# A minibinder for an Rrf2 family transcriptional regulator

The target is an Rrf2 family transcriptional regulator from Phycisphaerae.

Target sequence: MKVSKRTEYGVRAIVQLARQWPQNFVQSKDLAKKEHLPTKFLESILLALRRGGFLESKIGREGGYKLARPPSEISVGDIIRRLEGRLANREGKMGDNLSLGEVAVFLLNERLTRATNEVLDAVTLEQLVEHVNKASNQQLEMYYI

Starting binder sequence: MPELTEDEVVDALSILFDAASEAKENGDSEELERTKERMREAKERASEDNKEAFQEQIEWFKQ

Modelled complex:
């Protein structure tokens, strides 16, 4: 499944914030520099995550964003649904005048959405971060010979 | 022309960034330039606070 750049960048940002939780707030410009992302685009993504209850923000020089709750309490499925919006949530009501083929496509999409959500809801942000840390340490060990 | 809402700005930034990224990956210079023109059109419809976000995307894809 190919995710939008918004979702990709949002996941990259929230993983960075989770690795630093519960420590300090991280400014959007510092996240953008670390992950090589456009700053204003990242700010719109971080705002969406804050409005979704995943982040809190603080104004000022020592402000920025951090997770609003522990990574163990945040599902990857919830993050993806927040960032993809209506594309990740295709459980809308069918219209009344669908052709037989359109009904079939709607039912298949509903099944695919359910299966995808079940997989993503089984993974916490904490677990994702642990896997990232392990993979990164293995990559660093290979790089230094 | 109506000003874009905050939600429409967020959607436009995402959709246009994806389209430009794909065009650049494919080496499709003509499609990239068409997408950048759509970014300029969206910028004109954005509030002053949101114009910077579209301008940033335009600059991001000038390389």
């Amino acid at each position: 499944m190919k995710v939008s750049k918004r979702t990709e960048y949002g996941v990259r940002a929230i993983v960075q914030l989770a690795r630093q939780w519960p420590q300090n707030f991280v400014q959007s410009k510092d996240l953008a520099k670390k992950e090589h992302l456009p700053t204003k685009f990242l700010e719109s993504i971080l705002l969406a995550l804050r409005r979704g209850g995943f982040l809190e923000s603080k104004i000022g020089r020592e402000g920025g964003y951090k997770l609003a709750r522990p990574p163990s309490e945040i599902s990857v499925g919830d993050i993806i649904r927040r960032l993809e919006g209506r594309l990740a949530n295709r459980e809308g009501k069918m219209g009344d005048n669908l052709s037989l083929g359109e009904v079939a496509v709607f039912l298949l999409n509903e099944r695919l959405t359910r299966a995808t959500n079940e997989v993503l809801d089984a993974v916490t942000l904490e677990q994702l971060v642990e896997h990232v840390n392990k993979a990164s340490n293995q990559q660093l060990e290979m790089y230094y010979i | 022309m109506p000003e874009l809402t905050e939600d429409e700005v967020v959607d436009a930034l995402s959709i246009l960034f994806d389209a430009a990224s794909e065009a650049k990956e494919n080496g499709d210079s003509e499609e990239l330039e068409r997408t950048k023109e759509r970014m300029r059109e969206a910028k004109e419809r954005a509030s002053e606070d949101n114009k910077e976000a579209f301008q940033e995307q335009i600059e991001w894809f000038k390389q």

All structures and outcomes here are computed predictions, and none has been tested by experiment.

## The faces of helices 1 and 3

Phe17Ile, in the binder's helix 1, is likely to be detrimental to binding relative to the starting design. The phenylalanine lies against the target's Lys5, Tyr9, Pro38 and Phe41, bridging two separate stretches of its chain. With isoleucine, the binder cannot be placed reliably. A shorter, branched side chain probably fills this space less well than a flat ring, and Phe17 stays.

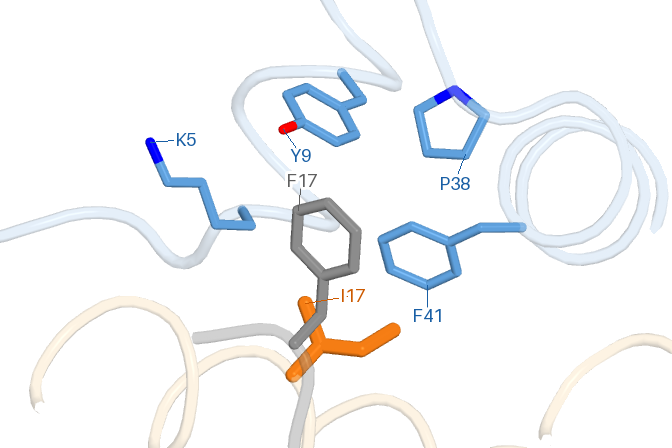
Phe17Ile, with the old side chain in gray, the new one in orange, and target residues Lys5, Tyr9, Pro38 and Phe41 in blue. Throughout, dashed lines are the polar contacts of just the one model drawn; a bond that most other predictions lack is treated as absent in the text.

For Glu56Arg, in helix 3, the predicted change in binding is a large decrease. Glu56 rests against the target's Pro38, Thr39 and Lys40 and hydrogen-bonds to the backbone of Thr39, Lys40 and Phe41. These residues begin a helix, where exposed amide groups favor a negative charge. Arginine brings the opposite charge and cannot accept those bonds, which may be why the variant has no dependable binding mode.

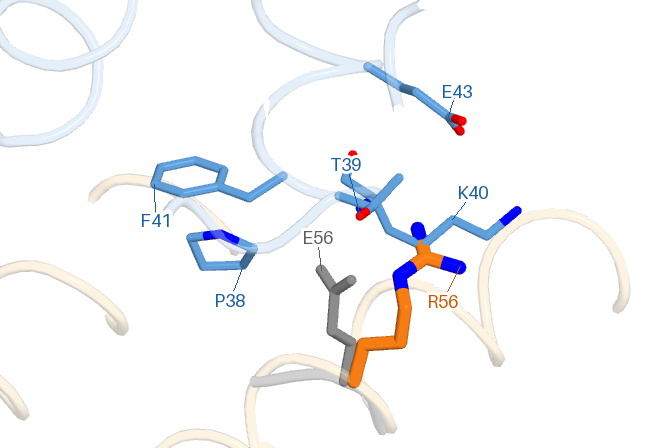
Glu56Arg overlaid on the earlier design's pose, with target residues Pro38, Thr39, Lys40, Phe41 and Glu43.

There is reason to expect that Ala53Asp, a turn earlier in helix 3, makes binding weaker. Ala53 only grazes the target's Lys40. An aspartate could in principle pair with that lysine, but the modelled complex becomes uncertain. It may be too bulky here, or repelled by the binder's own Glu52 and Glu56.

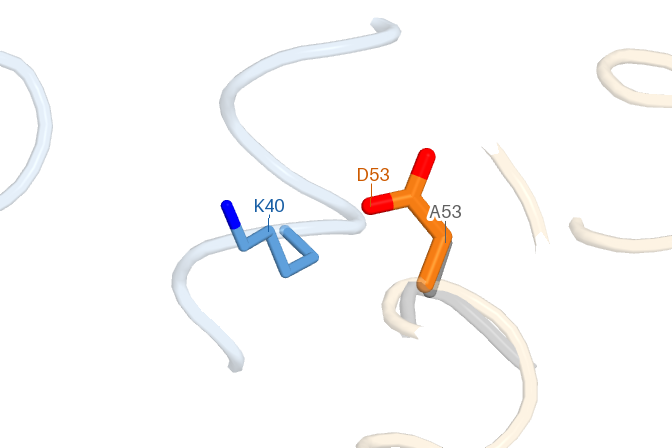
Ala53Asp overlaid on the earlier design's pose, beside the target's Lys40.

The Leu13Trp variant is expected to bind far less tightly than the best design so far, still the starting one. Leu13, in helix 1, makes a hydrophobic contact with the target's Phe41. With tryptophan no convincing arrangement emerges, suggesting that the indole is too large for the space.

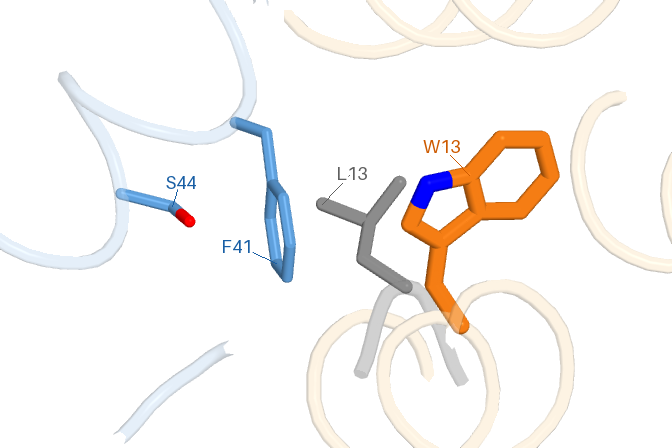
Leu13Trp overlaid on the earlier design's pose, with target residues Phe41 and Ser44.

With Ser14Gln on the binder, predicted affinity decreases. This helix 1 serine sits against the target's Arg6, whereas the glutamine variant has no well-defined position on the target. Both side chains are polar, so the added length is the likelier difficulty.

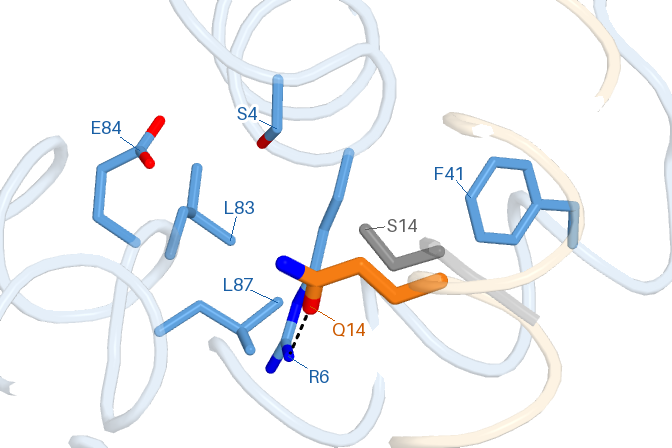
Ser14Gln with target residues Ser4, Arg6, Phe41, Leu83, Glu84 and Leu87.

Thr35Val, over in helix 2, is likely to be neutral for binding. Neither threonine nor the similarly shaped valine makes lasting contact with the target. Elsewhere, a salt bridge between the binder's Asp11 and the target's Arg86 disappears without evident cost, so it probably contributes little. The substitution is not carried forward.

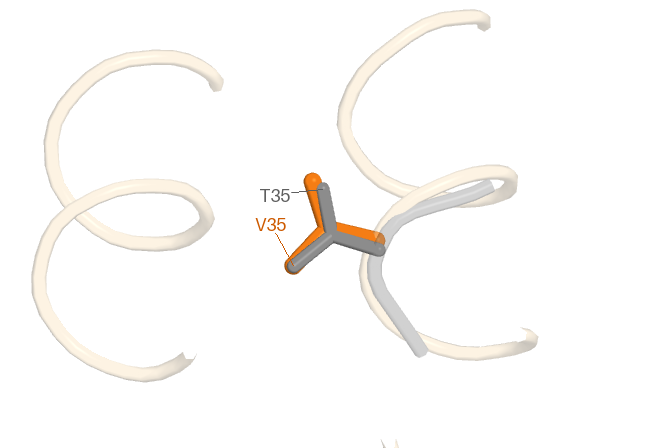
Thr35Val, with no target residue near enough to be drawn.

## Around the target's Thr39 and Lys40

For Glu56Gln, the computed change in binding is a decrease. Glutamine has nearly the shape of glutamate, yet the binder is no longer placed with confidence. Its neutral amide is presumably a poorer partner for the target's backbone at Thr39, Lys40 and Phe41, which argues that the carboxylate itself matters.

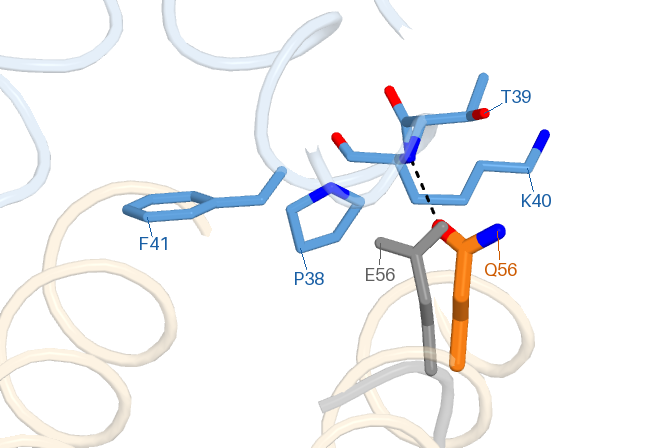
Glu56Gln with target residues Pro38, Thr39, Lys40 and Phe41.

Glu56Lys can be expected to make binding weaker. Lysine cannot accept the backbone hydrogen bonds that glutamate does, and it would bring a positive charge close to the target's Lys40. The model offers no trustworthy contacts for it, and the starting sequence remains the best design so far.

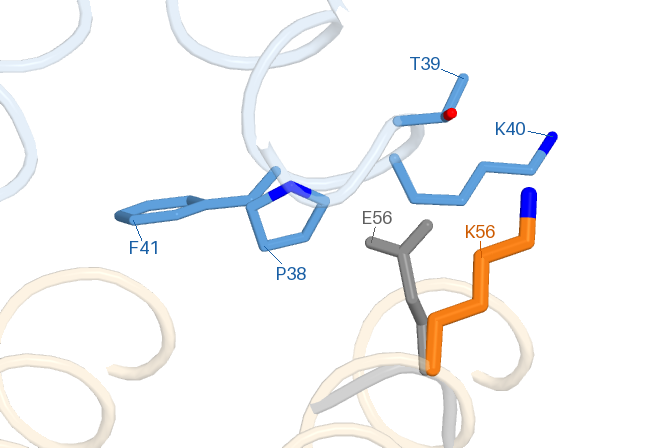
Glu56Lys overlaid on the earlier design's pose, with target residues Pro38, Thr39, Lys40 and Phe41.

## The target's N-terminal segment and Pro38 loop

The Asp18Gln variant is predicted to bind more tightly than the best design so far. Asp18, in helix 1, touches the target's Ser4 and Lys5 and hydrogen-bonds to the Lys5 backbone. Glutamine keeps that bond and the Ser4 contact but no longer packs against Lys5, so the contacts alone do not explain the gain. Its longer reach may allow a more relaxed bonding geometry. Gln18 is carried forward.

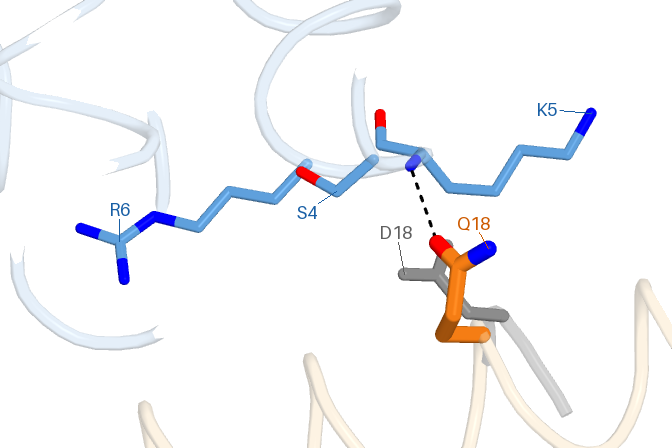
Asp18Gln with target residues Ser4, Lys5 and Arg6.

With Trp60Phe added to that design, modelled affinity falls sharply. Trp60, near the end of helix 3, covers the target loop formed by His36, Leu37 and Pro38. Phenylalanine leaves the docking unresolved. Being aromatic is apparently not enough, and the loop may need the broader surface of the indole.

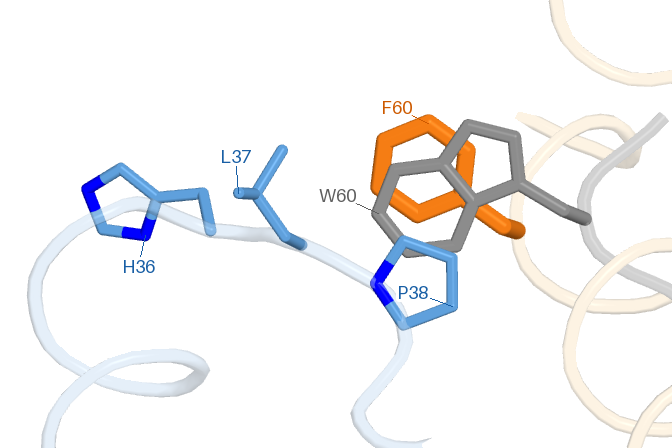
Trp60Phe with target residues His36, Leu37 and Pro38.

Phe17His is likely to benefit binding relative to the best design so far. Histidine still lies against the target's Lys5, Tyr9 and Phe41, giving up Pro38 but adding a hydrogen bond to Tyr9. The binder's Ser14 also comes into contact with Phe41. The imidazole plausibly suits this site because it remains a flat ring while offering a polar partner to the tyrosine. His17 is kept alongside Gln18.

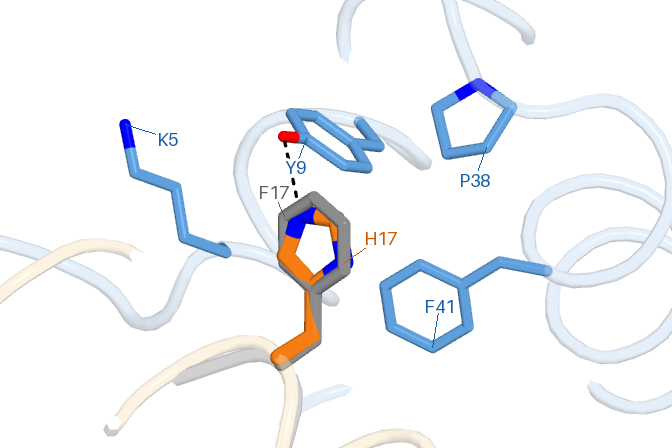
Phe17His with target residues Lys5, Tyr9, Pro38 and Phe41.

For Ser14Leu, the predicted effect is a large decrease in binding. Ser14 now touches the target's Phe41, ordinarily a good partner for leucine, but the variant yields no credible complex. Since polar glutamine and nonpolar leucine both fare poorly here, a shortage of room is the simplest reading.

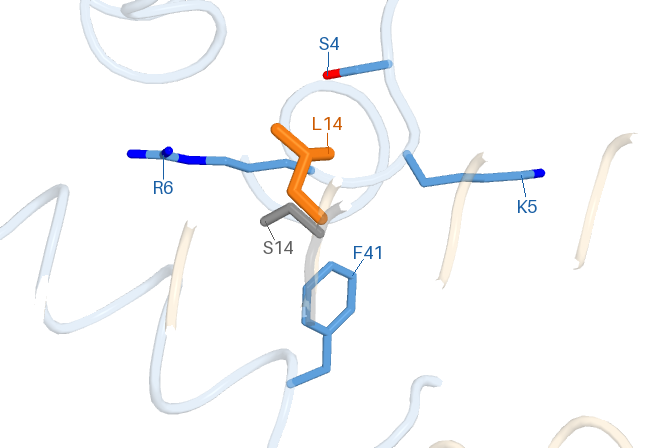
Ser14Leu with target residues Ser4, Lys5, Arg6 and Phe41.

There is reason to expect that Ser21Ala, further along helix 1, makes binding neither stronger nor weaker. Alanine meets the target's Lys5 as serine does, so the hydroxyl seems dispensable. The contact between the binder's Gln18 and the target's Ser4, which comes and goes among these designs, reappears without clear benefit. Ser21 stays.

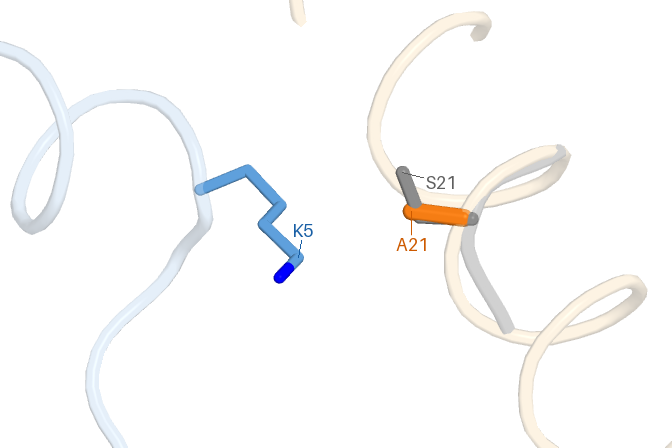
Ser21Ala beside the target's Lys5.

The His17Val variant is expected to bind much less tightly than the best design so far. Valine has no ring to lay against the target's Lys5, Tyr9 and Phe41 and no side-chain group to bond with Tyr9, and the binder's placement becomes doubtful. As with isoleucine, a beta-branched residue probably fits poorly, and it may also destabilize helix 1.

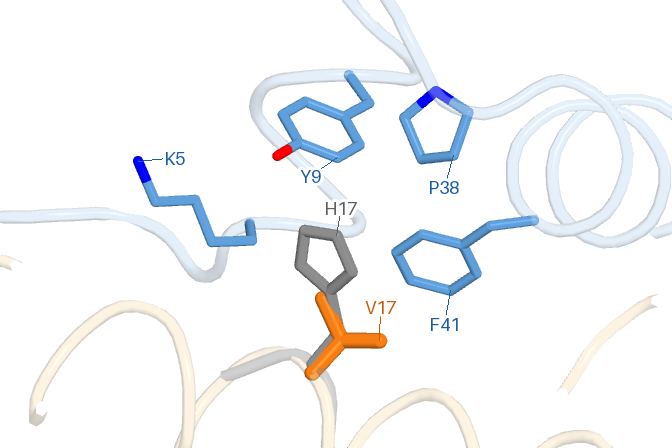
His17Val overlaid on the earlier design's pose, with target residues Lys5, Tyr9, Pro38 and Phe41.

## The early turns of helices 3 and 1

With Glu52Gln in helix 3, predicted affinity roughly matches that of the best design so far. Glu52 lies along the target's Lys40 and forms a salt bridge with it, while glutamine only brushes the lysine. The binder's Gln18 again picks up the target's Ser4. The salt bridge seems to be worth little, as is common for pairs exposed to water, in contrast to the cost of the same substitution at position 56. Glu52 is retained.

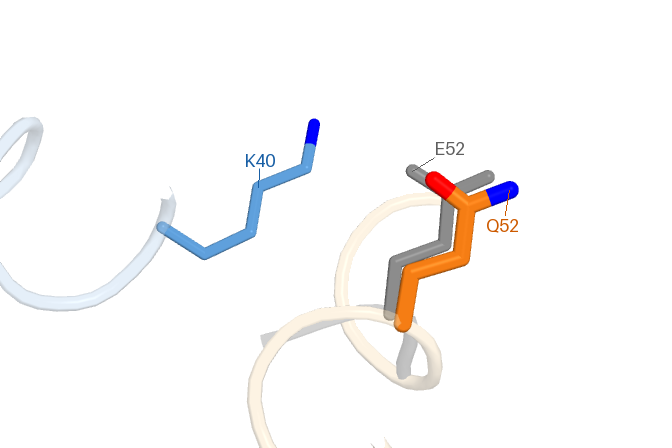
Glu52Gln beside the target's Lys40.

Val10Ala, in helix 1, is predicted to be strongly beneficial for binding. Neither residue touches the target consistently, and the differences appear elsewhere along the helix. The binder's Asp7 gains a salt bridge with the target's Arg51, while its Ser14 and Gln18 meet the target's Arg6 and Ser4, respectively. Alanine is smaller than valine and favors helices more, so it may steady helix 1 or let it settle closer to the target. Ala10 joins His17 and Gln18 in the best design so far.

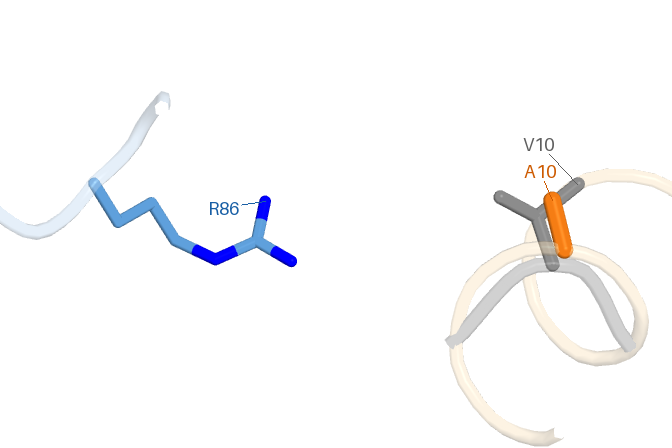
Val10Ala with the target's Arg86.

## Along the target's backbone at Lys40 and Lys5

For Ala53Thr, the modelled change in binding is a decrease. Ala53 by now rests against the target's Lys40, and threonine does too, but the binder's Glu56 loses its hydrogen bond to the backbone of the target's Phe41. The larger side chain may nudge the glutamate out of position. Together with Ala53Asp, this points to a need for a small residue.

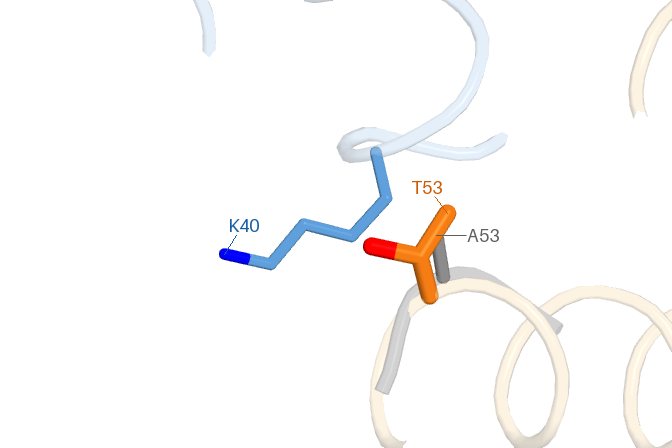
Ala53Thr beside the target's Lys40.

There is reason to expect that Glu56Tyr makes binding far weaker. A bulky, neutral ring replaces the carboxylate that caps the target's helix at Thr39, Lys40 and Phe41, and no reliable complex results. As with arginine, glutamine and lysine, losing that cap is the probable cause.

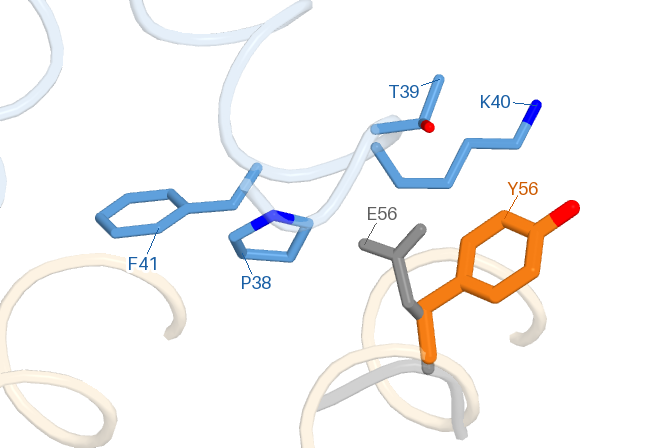
Glu56Tyr overlaid on the earlier design's pose, with target residues Pro38, Thr39, Lys40 and Phe41.

The Gln18Asn variant is predicted to bind about as well as the best design so far. Asparagine preserves both the contact with the target's Ser4 and the hydrogen bond to its Lys5 backbone, although the binder's Ala53 loses its packing against the target's Lys40. Asparagine is as short as the original aspartate, so the earlier gain more plausibly reflects a neutral amide than extra reach. Gln18 stays.

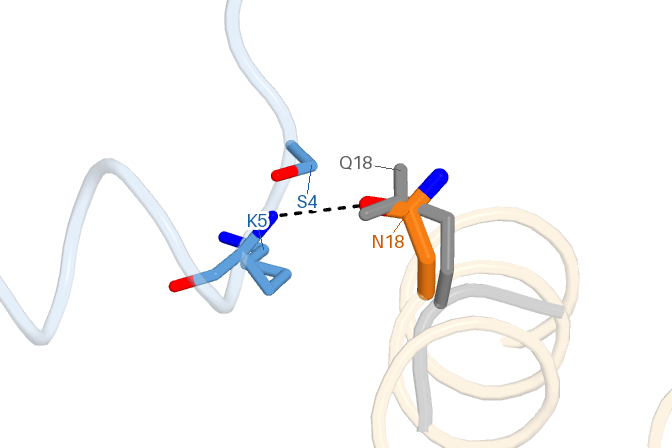
Gln18Asn with target residues Ser4 and Lys5.

## The whole interface

The best design overall carries Val10Ala, Phe17His and Asp18Gln. It is predicted to bind far better than the starting design, and its interface is modelled with confidence.

Final binder sequence: MPELTEDEVADALSILHQAASEAKENGDSEELERTKERMREAKERASEDNKEAFQEQIEWFKQ

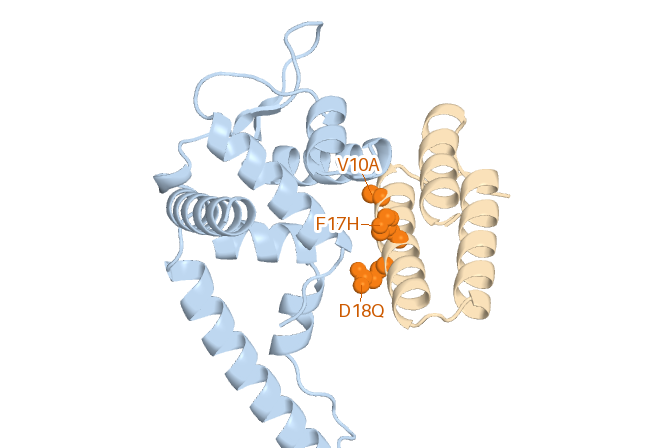
The whole final complex, with the target in pale blue, the binder in pale orange, and the side chains that differ from the start as orange spheres.

The predictions favor a binder that meets this target with helices 1 and 3. On helix 3, they call for glutamate at position 56 to cap the target's backbone from Thr39 to Phe41, tryptophan at 60 to cover its loop from His36 to Pro38, and a small alanine at 53.

On helix 1, they favor a flat ring at 17, preferably histidine, which can hydrogen-bond to the target's Tyr9, and a neutral amide at 18 to engage the backbone of its Lys5. Leucine at 13 and a small serine at 14 fit against the target's Phe41. Alanine is much preferred to valine at 10, despite making no lasting contact itself. The binder's Asp7 and Glu25 form salt bridges with the target's Arg51 and Lys2, respectively, though neither is tested by substitution. Conservative substitutions at binder positions 21, 35 and 52 make little predicted difference.

The predictions argue against replacing the binder's carboxylate at 56, shrinking the ring at 60, putting a beta-branched residue at 17, or adding bulk at 13, 14 or 53.